# Designing a nanobody against a Roadblock/LAMTOR2 protein

The target is a Roadblock/LAMTOR2 domain-containing protein from Myxococcia: MNSTARSPIRVTPLPRPGRRVAERRKQRSKGTGDAIELALSAAAQGSDLDVVLIADDYGMLVASSSTDLDLEMLAAITPIVSRGRAKATIKRNGEHRDLSVKSIKVLGETLHVAALGGQPSTRALGVMRSVTAARRILG

The starting nanobody, numbered sequentially: QLQLVESGGGLVQAGGSMRLSCAASGTLSIYFMGWHRQAPGKQRELVAKIHSDILLYDDSVKGRFTISRDNTKNTVYLQMNSLKVEDTAVYYCAAEVYGPTDDVYWGQGTQVTVSS

Predicted structure:
Amino acid sequence: MNSTARSPIRVTPLPRPGRRVAERRKQRSKGTGDAIELALSAAAQGSDLDVVLIADDYGMLVASSSTDLDLEMLAAITPIVSRGRAKATIKRNGEHRDLSVKSIKVLGETLHVAALGGQPSTRALGVMRSVTAARRILG
Amino acid sequence: QLQLVESGGGLVQAGGSMRLSCAASGTLSIYFMGWHRQAPGKQRELVAKIHSDILLYDDSVKGRFTISRDNTKNTVYLQMNSLKVEDTAVYYCAAEVYGPTDDVYWGQGTQVTVSS
């Protein structure tokens, strides 16, 4: 059985946060955390987005705008979406809301800036404003 | 620990439809459930994933394929419409836990062959 004789090759799983990665995140400055979350909230409001968030390359949440959404799983998928082959949507109130992700490097670390909802062009603007803020505040 | 059994694969003509099912031995609520496929000579690639209201689709299948789940039956489905010869592959069901472990559970795969 050549075509089906073997177990499937390993697929790269979703990023898994380690205990050490979570502990390093707790050490970020509170002042920096407040500043980035204010900037993300302004970008979300300015572009009429459901949320803007930043995740690391392990899919761990770094920061977000204010939201009632459960962000743990949204953050987890940002590395997958950022690689460009998959599109993500979230169903809210019977509507599908699109997620856009852009990856950046800050102090040698890959961060994924993600925005949910809005219209495509205003969402892209919100992402780029949030990228600018992330480079300035977290860099 | 979690066991996944795919069904529904087979031969279909281009333009046709097919529905894959993945029955799980336990509750699905904590998993990203998904479908991957591997065509001959190619790397395994993501087709679709679902967790709660979060849906992911590869660009090549968006609009043609629909992933869904029935938590009461512990089953995930892949409805495949407008099939193309390029969709020919072994389709694998996967369950992935987000957390400090690397637990990924795989089914054994089901062959989908799309003839022109």
């Amino acid at each position: 059985m050549n075509s089906t004789a073997r177990s499937p090759i390993r697929v790269t799983p979703l990023p898994r946060p380690g205990r050490r990665v979570a502990e390093r995140r707790k050490q970020r400055s509170k002042g920096t955390g407040d500043a980035i979350e204010l900037a993300l909230s302004a970008a979300a409001q300015g572009s009429d987005l459901d949320v803007v968030l930043i995740a690391d390359d392990y899919g761990m949440l770094v920061a977000s705008s204010s939201t009632d959404l459960d962000l743990e799983m949204l953050a987890a998928i940002t590395p997958i979406v950022s690689r460009g082959r998959a599109k993500a949507t979230i169903k809210r109130n019977g509507e599908h809301r699109d997620l856009s992700v852009k990856s950046i490097k800050v102090l040698g670390e890959t961060l994924h800036v993600a925005a949910l909802g809005g219209q495509p062009s205003t969402r892209a603007l919100g992402v780029m404003r949030s990228v600018t803020a992330a480079r300035r505040i977290l860099g | 620990q979690l066991q996944l059994v795919e069904s529904g694969g087979g031969l279909v003509q281009a333009g046709g439809s097919m529905r894959l099912s993945c029955a799980a031995s336990g509750t699905l609520s904590i998993y990203f459930m998904g479908w991957h496929r591997q065509a001959p000579g190619k790397q395994r690639e993501l087709v679709a994933k679902i967790h709660s209201d979060i849906l992911l689709y590869d660009d090549s299948v968006k609009g043609r394929f629909t992933i869904s789940r029935d938590n009461t039956k512990n089953t995930v489905y892949l409805q495949m419409n407008s099939l193309k010869v390029e969709d020919t592959a072994v389709y694998y069901c996967a369950a992935e836990v987000y957390g400090p472990t690397d637990d990924v559970y795989w089914g054994q795969g089901t062959q989908v062959t799309v003839s022109s």

All structures and changes in binding described here are computed predictions, not laboratory measurements.

## CDR2 and the target's strand

What happens with S52R, an edit to a binder serine that has no steady contact with the target? It is predicted to be severely damaging. No reliable bound arrangement emerges, so contacts cannot explain why.

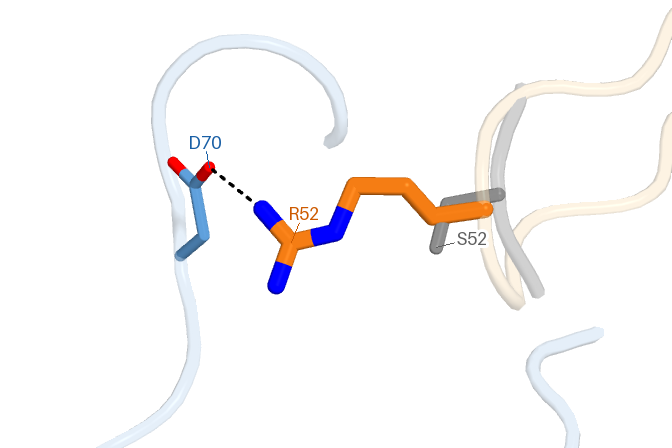
S52R is shown near target D70, with the old side chain gray, the new one orange and target residues blue. Only one of the repeated predictions is pictured each time, with dashes for its possible hydrogen bonds; the description keeps to bonds found in a majority of the models.

Can L55M matter, when the leucine meets target T89 through a backbone hydrogen bond? The edit is predicted to be advantageous and gives us the current lead. Methionine keeps that bond, while binder Q43 gains contact with target R10, and binder L46 and K49 with target T12. The benefit may therefore be indirect.

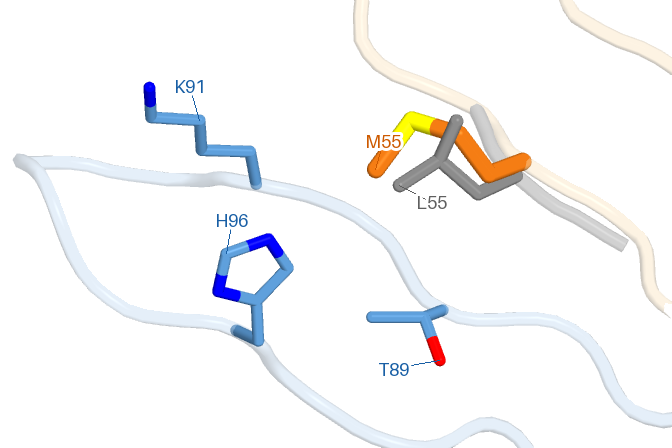
L55M is shown with target T89, K91 and H96.

How does D53S+L56Y+P100A fare? Binder D53 bonds to and rests against target K91, L56 contacts target I80 and A88, and P100 grazes target R16 and P17. The combination is predicted to be very damaging and yields no dependable pose. Tyrosine may crowd the leucine's site, though no edit is isolated.

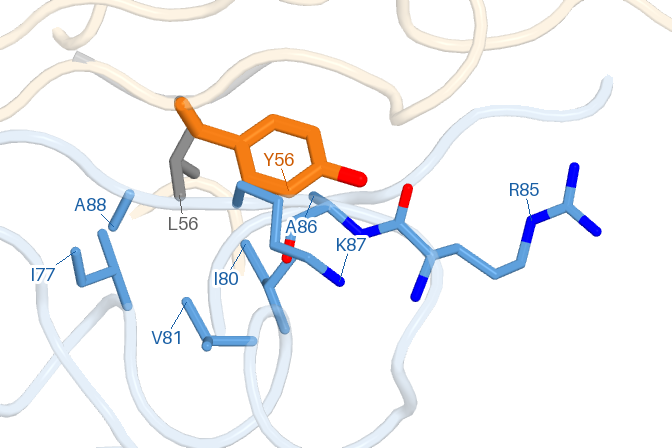
L56Y is overlaid on the earlier pose near target I77, I80 and A88.

Is K49S+D53I+L56Y any different, changing the same two CDR2 residues plus a lysine bonded to target T12's backbone? It too is predicted to be severely damaging. The pose is again uncertain, and suspicion falls on the shared features, tyrosine at 56 and the loss of D53.

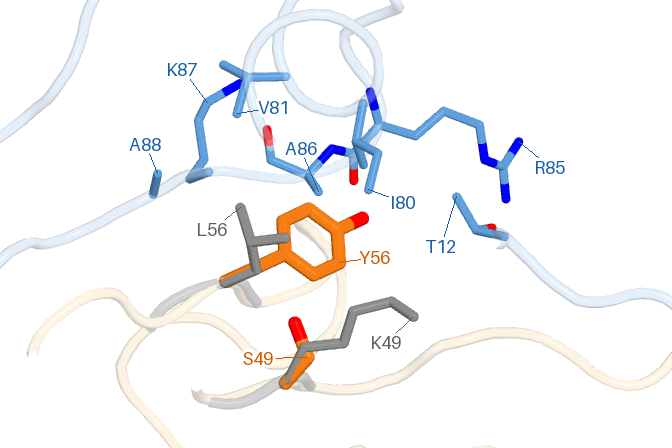
L56Y and K49S are overlaid on the earlier pose near target T12, I80 and A88.

## The target's N-terminal loop and nearby helix

What does K49S do alone, replacing the lysine that bonds to target T12? It is predicted to be tolerated, with little change, and is not kept. Serine finds no steady partner. The binder shifts, losing contacts with target R10, V11 and L14 while its Y98 gains target I77 and I80, perhaps an even trade.

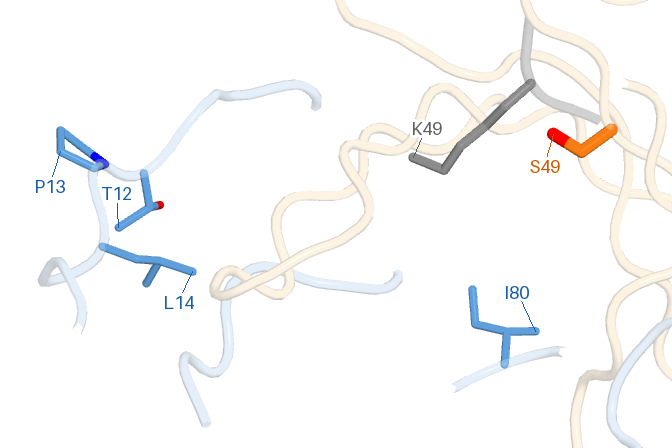
K49S is shown with target T12, P13, L14 and I80.

And within F32W+K49S+D102G, where F32 lies against target L14, M73 and I77, and D102 forms a salt bridge with target R16? Predicted to be advantageous, all three edits join the current lead. The salt bridge goes, but in a shifted pose W32 keeps phenylalanine's partners and adds target T12, to which S49 hydrogen-bonds. Binder H36 also bonds to target V11's backbone, suggesting a better grip on this loop.

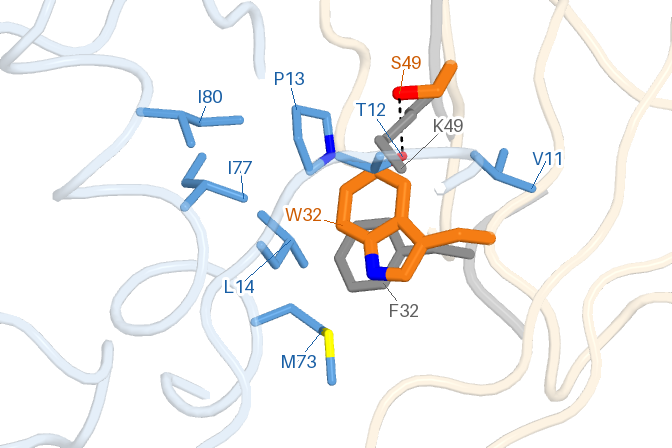
F32W and K49S are shown with target T12, L14, M73 and I77.

What follows from S49D+T101W+D103T, which changes the serine bonded to target T12 and two CDR3 residues without steady contacts? The set is predicted to be highly damaging. None of the new residues engages, and binder H36 loses target V11 as the pose moves. Aspartate's charge may suit the serine's site poorly.

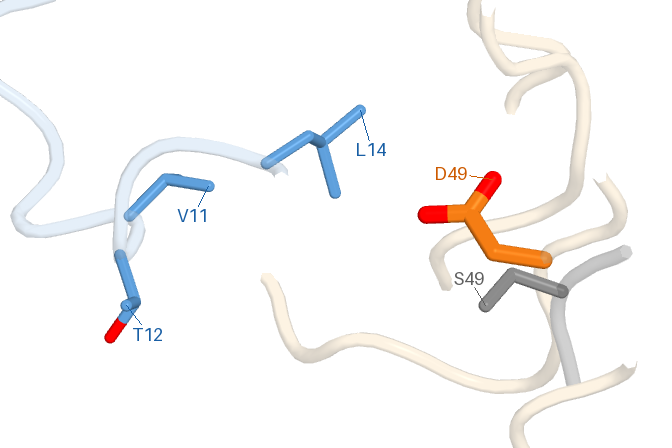
S49D is shown with target V11, T12 and L14.

How about W32F+S49K+Y98E, which reverts both residues at target T12 and replaces a tyrosine touching target L14, M73 and A76? This is predicted to be strongly damaging. The binder shifts: F32 retains only target M73 and I77, E98 only target M73, and K49 merely brushes target I80. Reduced nonpolar contact is a plausible cause.

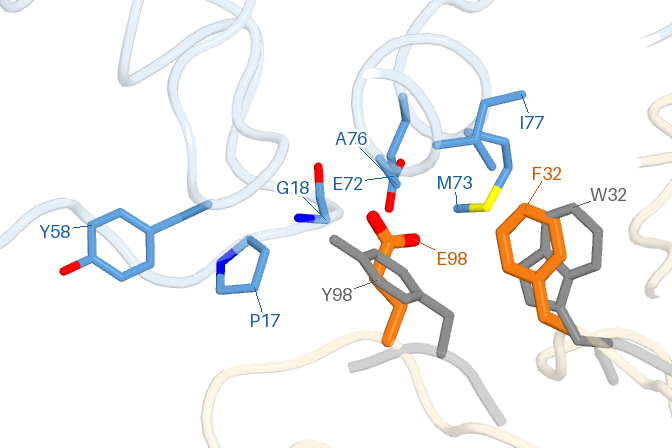
Y98E and W32F are shown with target M73, A76 and I77.

Suppose W32 stays, and S49K+Y98D+G99N changes the same serine and tyrosine, plus a glycine whose backbone bonds to target R16? Again the edits are predicted to be very damaging. K49 meets target L14, D98 and N99 only skim target R16, and the shifted W32 loses target T12. Both trials restore K49 and make position 98 acidic, so either could be responsible.

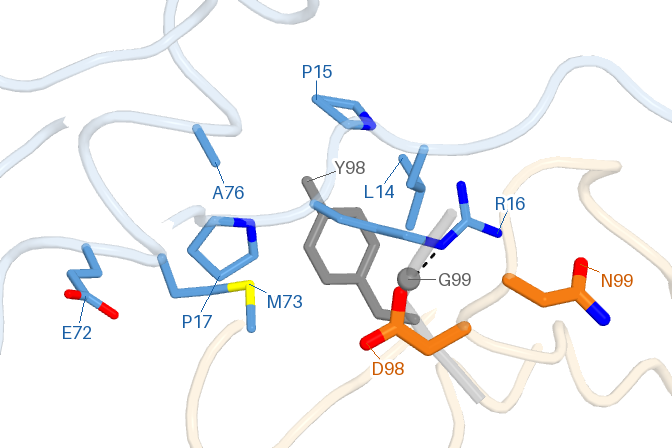
Y98D and G99N are shown with target L14, R16, M73 and A76.

## Where CDR1 and CDR2 meet the helix and loops

What comes of Y31I+S52R+D58W, when Y31 and S52 lack steady partners and D58 only grazes target R85? The trio is predicted to be advantageous and is carried into the current lead. I31 contacts target R16 and M73, R52 forms a salt bridge with target D70, and W58 lies against target L14, R85 and A86, bonding to R85's backbone. In the shifted pose, hydrogen bonds to target P15 and L14 replace those to V11 and T12. Since S52R alone fared badly, its value seems to depend on its surroundings.

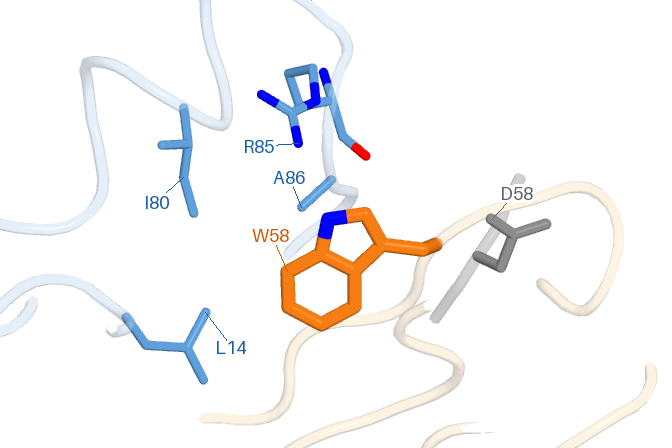
D58W is shown with target L14, I80, R85 and A86.

What does I54N do where isoleucine sits among target M73, L74 and I90? This single edit is predicted to be severely damaging. Asparagine makes only glancing contact with them, probably because its polar amide cannot stand in for hydrocarbon in so greasy a patch.

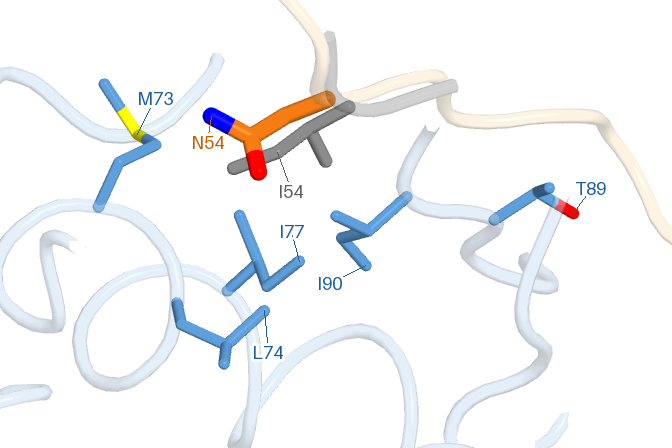
I54N is shown with target M73, L74 and I90.

How does W32F+R52G+G99T compare? Binder W32 now contacts target L14, M73 and I77 and bonds to target P15's backbone, R52 pairs with target D70, and G99 has no steady partner. The changes are predicted to be highly damaging, leaving no trustworthy pose. Phenylalanine lacks tryptophan's ring NH and glycine has no charge, so two polar links are presumably lost.

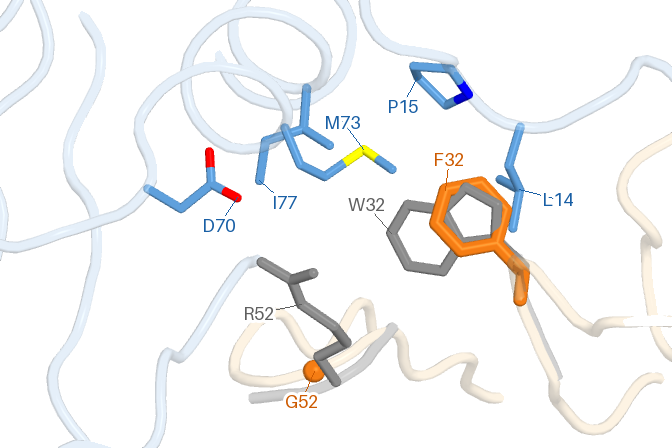
W32F and R52G are overlaid on the earlier pose near target P15, D70 and M73.

## CDR3 and the strand pairing

What about I31L+D53F+D103T, given that I31 touches target R16 and M73, D53 pairs with target K91, and D103 now forms a salt bridge with target R6? This trial is predicted to be damaging. F53 preserves the contacts with K91, but L31 only brushes target M73 and T103 disengages, making those two the likelier causes.

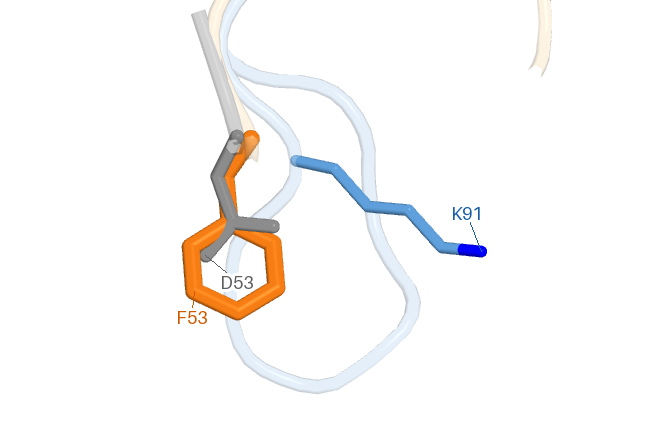
D53F is shown with target K91.

Does Y105A matter, when this CDR3 tyrosine has no lasting target contact? It is predicted to be tolerated, without clear gain, and the current lead stands. Alanine makes no steady contact either, suggesting the ring contributes little to the interface.

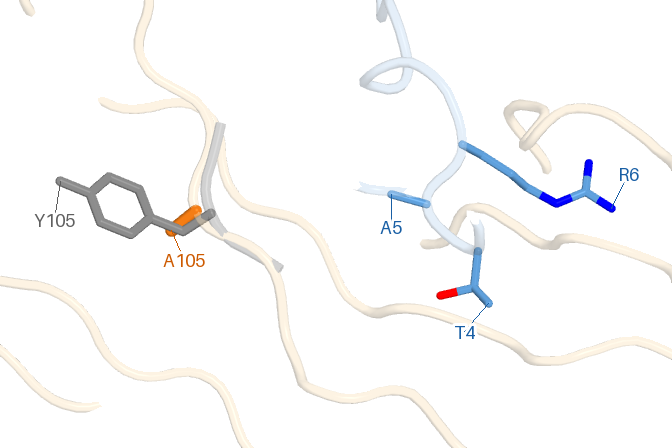
Y105A is shown with target T4, A5 and R6.

Where does M55T+Y57W+D103Q lead? Binder M55 and Y57 pair by backbone with target T89 and K87, M55 also touches target K91 and H96, and D103 holds target R6. Together the edits are predicted to be very damaging. Backbone pairing survives a shift, and T55 and W57 each add a contact with their partner. Losing methionine's reach and the R6 salt bridge may outweigh those gains.

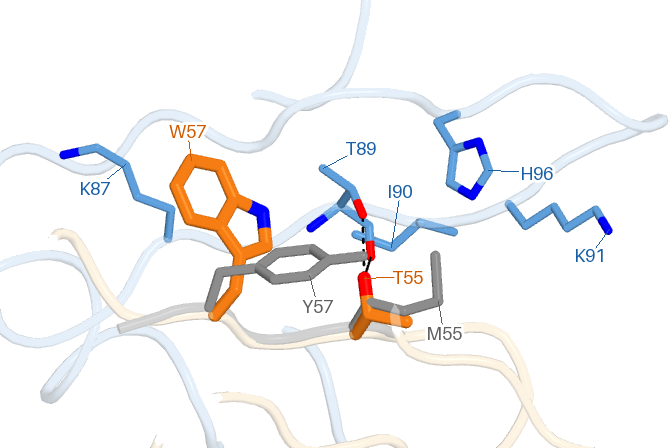
M55T and Y57W are shown with target K87, T89, K91 and H96.

## Around target L14

What if I31H+W32E+W58A replaces both tryptophans touching target L14, along with the isoleucine on target R16 and M73? The result is predicted to be severely damaging. H31 disengages, E32 turns to target V11 and T12, and A58 scarcely reaches target R85 and A86. Stripping away so much nonpolar surface probably explains it.

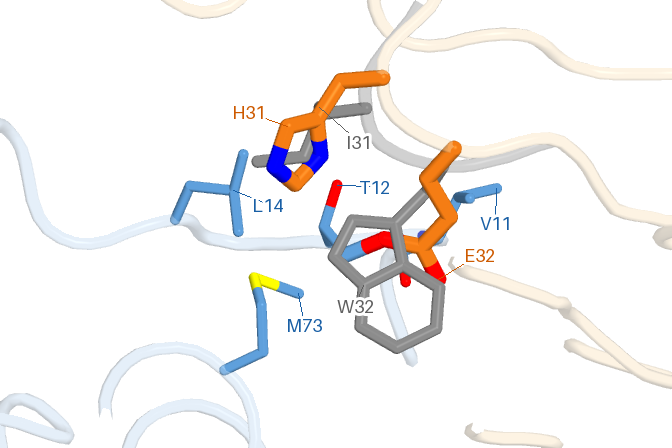
W32E and I31H are shown near target V11, T12, L14 and M73, with the old binder overlaid on the new pose.

Can W32F+M33L+W58D return those tryptophans to their starting identities, while changing a methionine with no steady target contact? Doing so is predicted to be strongly damaging. In a shifted pose, F32 touches target V11, L14, M73 and I77 without bonding to P15, and D58 finds no steady partner. Either loss could contribute.

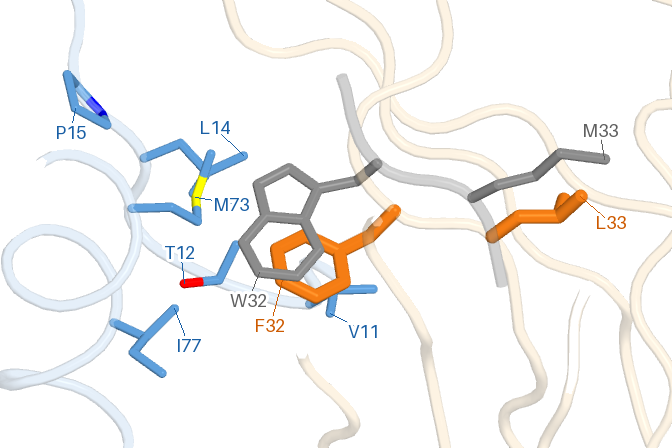
W32F and M33L are shown with target V11, L14, P15, M73 and I77.

How does W32M+V97Y+G102W fare, replacing the ring that spans target L14, M73 and I77 and enlarging two residues that graze target R16? It is predicted to be very damaging. M32 keeps only target M73 and I77, Y97 has no steady contact, and W102's backbone bonds to target R10. The pose moves and binder E96 loses target P13 and L14, suggesting a looser hold on the loop.

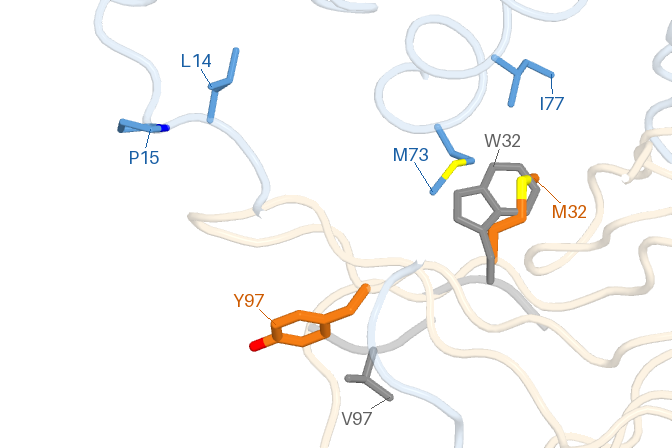
W32M and V97Y are shown with target L14, P15, M73 and I77.

## The whole interface

The best design carries Y31I+F32W+K49S+S52R+L55M+D58W+D102G, together predicted to be highly advantageous over the start: QLQLVESGGGLVQAGGSMRLSCAASGTLSIIWMGWHRQAPGKQRELVASIHRDIMLYWDSVKGRFTISRDNTKNTVYLQMNSLKVEDTAVYYCAAEVYGPTGDVYWGQGTQVTVSS

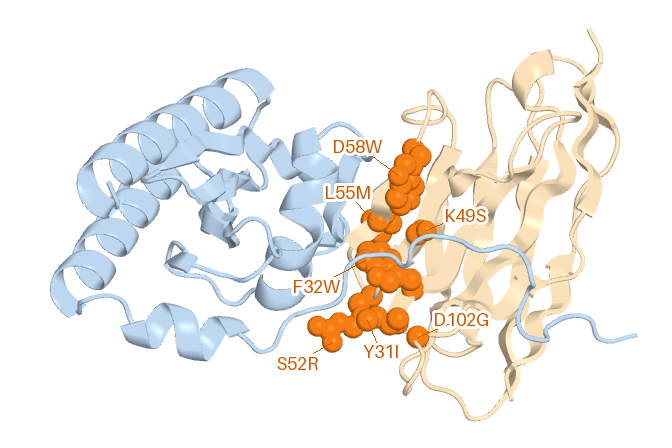
The final complex shows the target in pale blue and the binder in pale orange, with changed side chains as orange spheres.

The predictions favor a binder whose CDR2 backbone, at 53, 55 and 57, pairs with target K91, T89 and K87. Nonpolar side chains accompany that pairing: I54 against target M73, L74 and I90, L56 against target I77 and A88, and a long, flexible M55. Single edits support I54 and M55 directly.

They also favor tryptophans at binder 32 and 58, each covering target L14 and offering a hydrogen bond to the target's backbone, with I31 alongside. Charges are matched, binder R52, E96 and D103 meeting target D70, R16 and R6 respectively. These preferences rest on combined edits and modelled contacts, so they are less certain.

The models argue against a polar residue at binder 54 and, more tentatively, against tyrosine at 56, acidic residues at 49 or 98, smaller side chains at 32 or 58, and removing the charge at 103.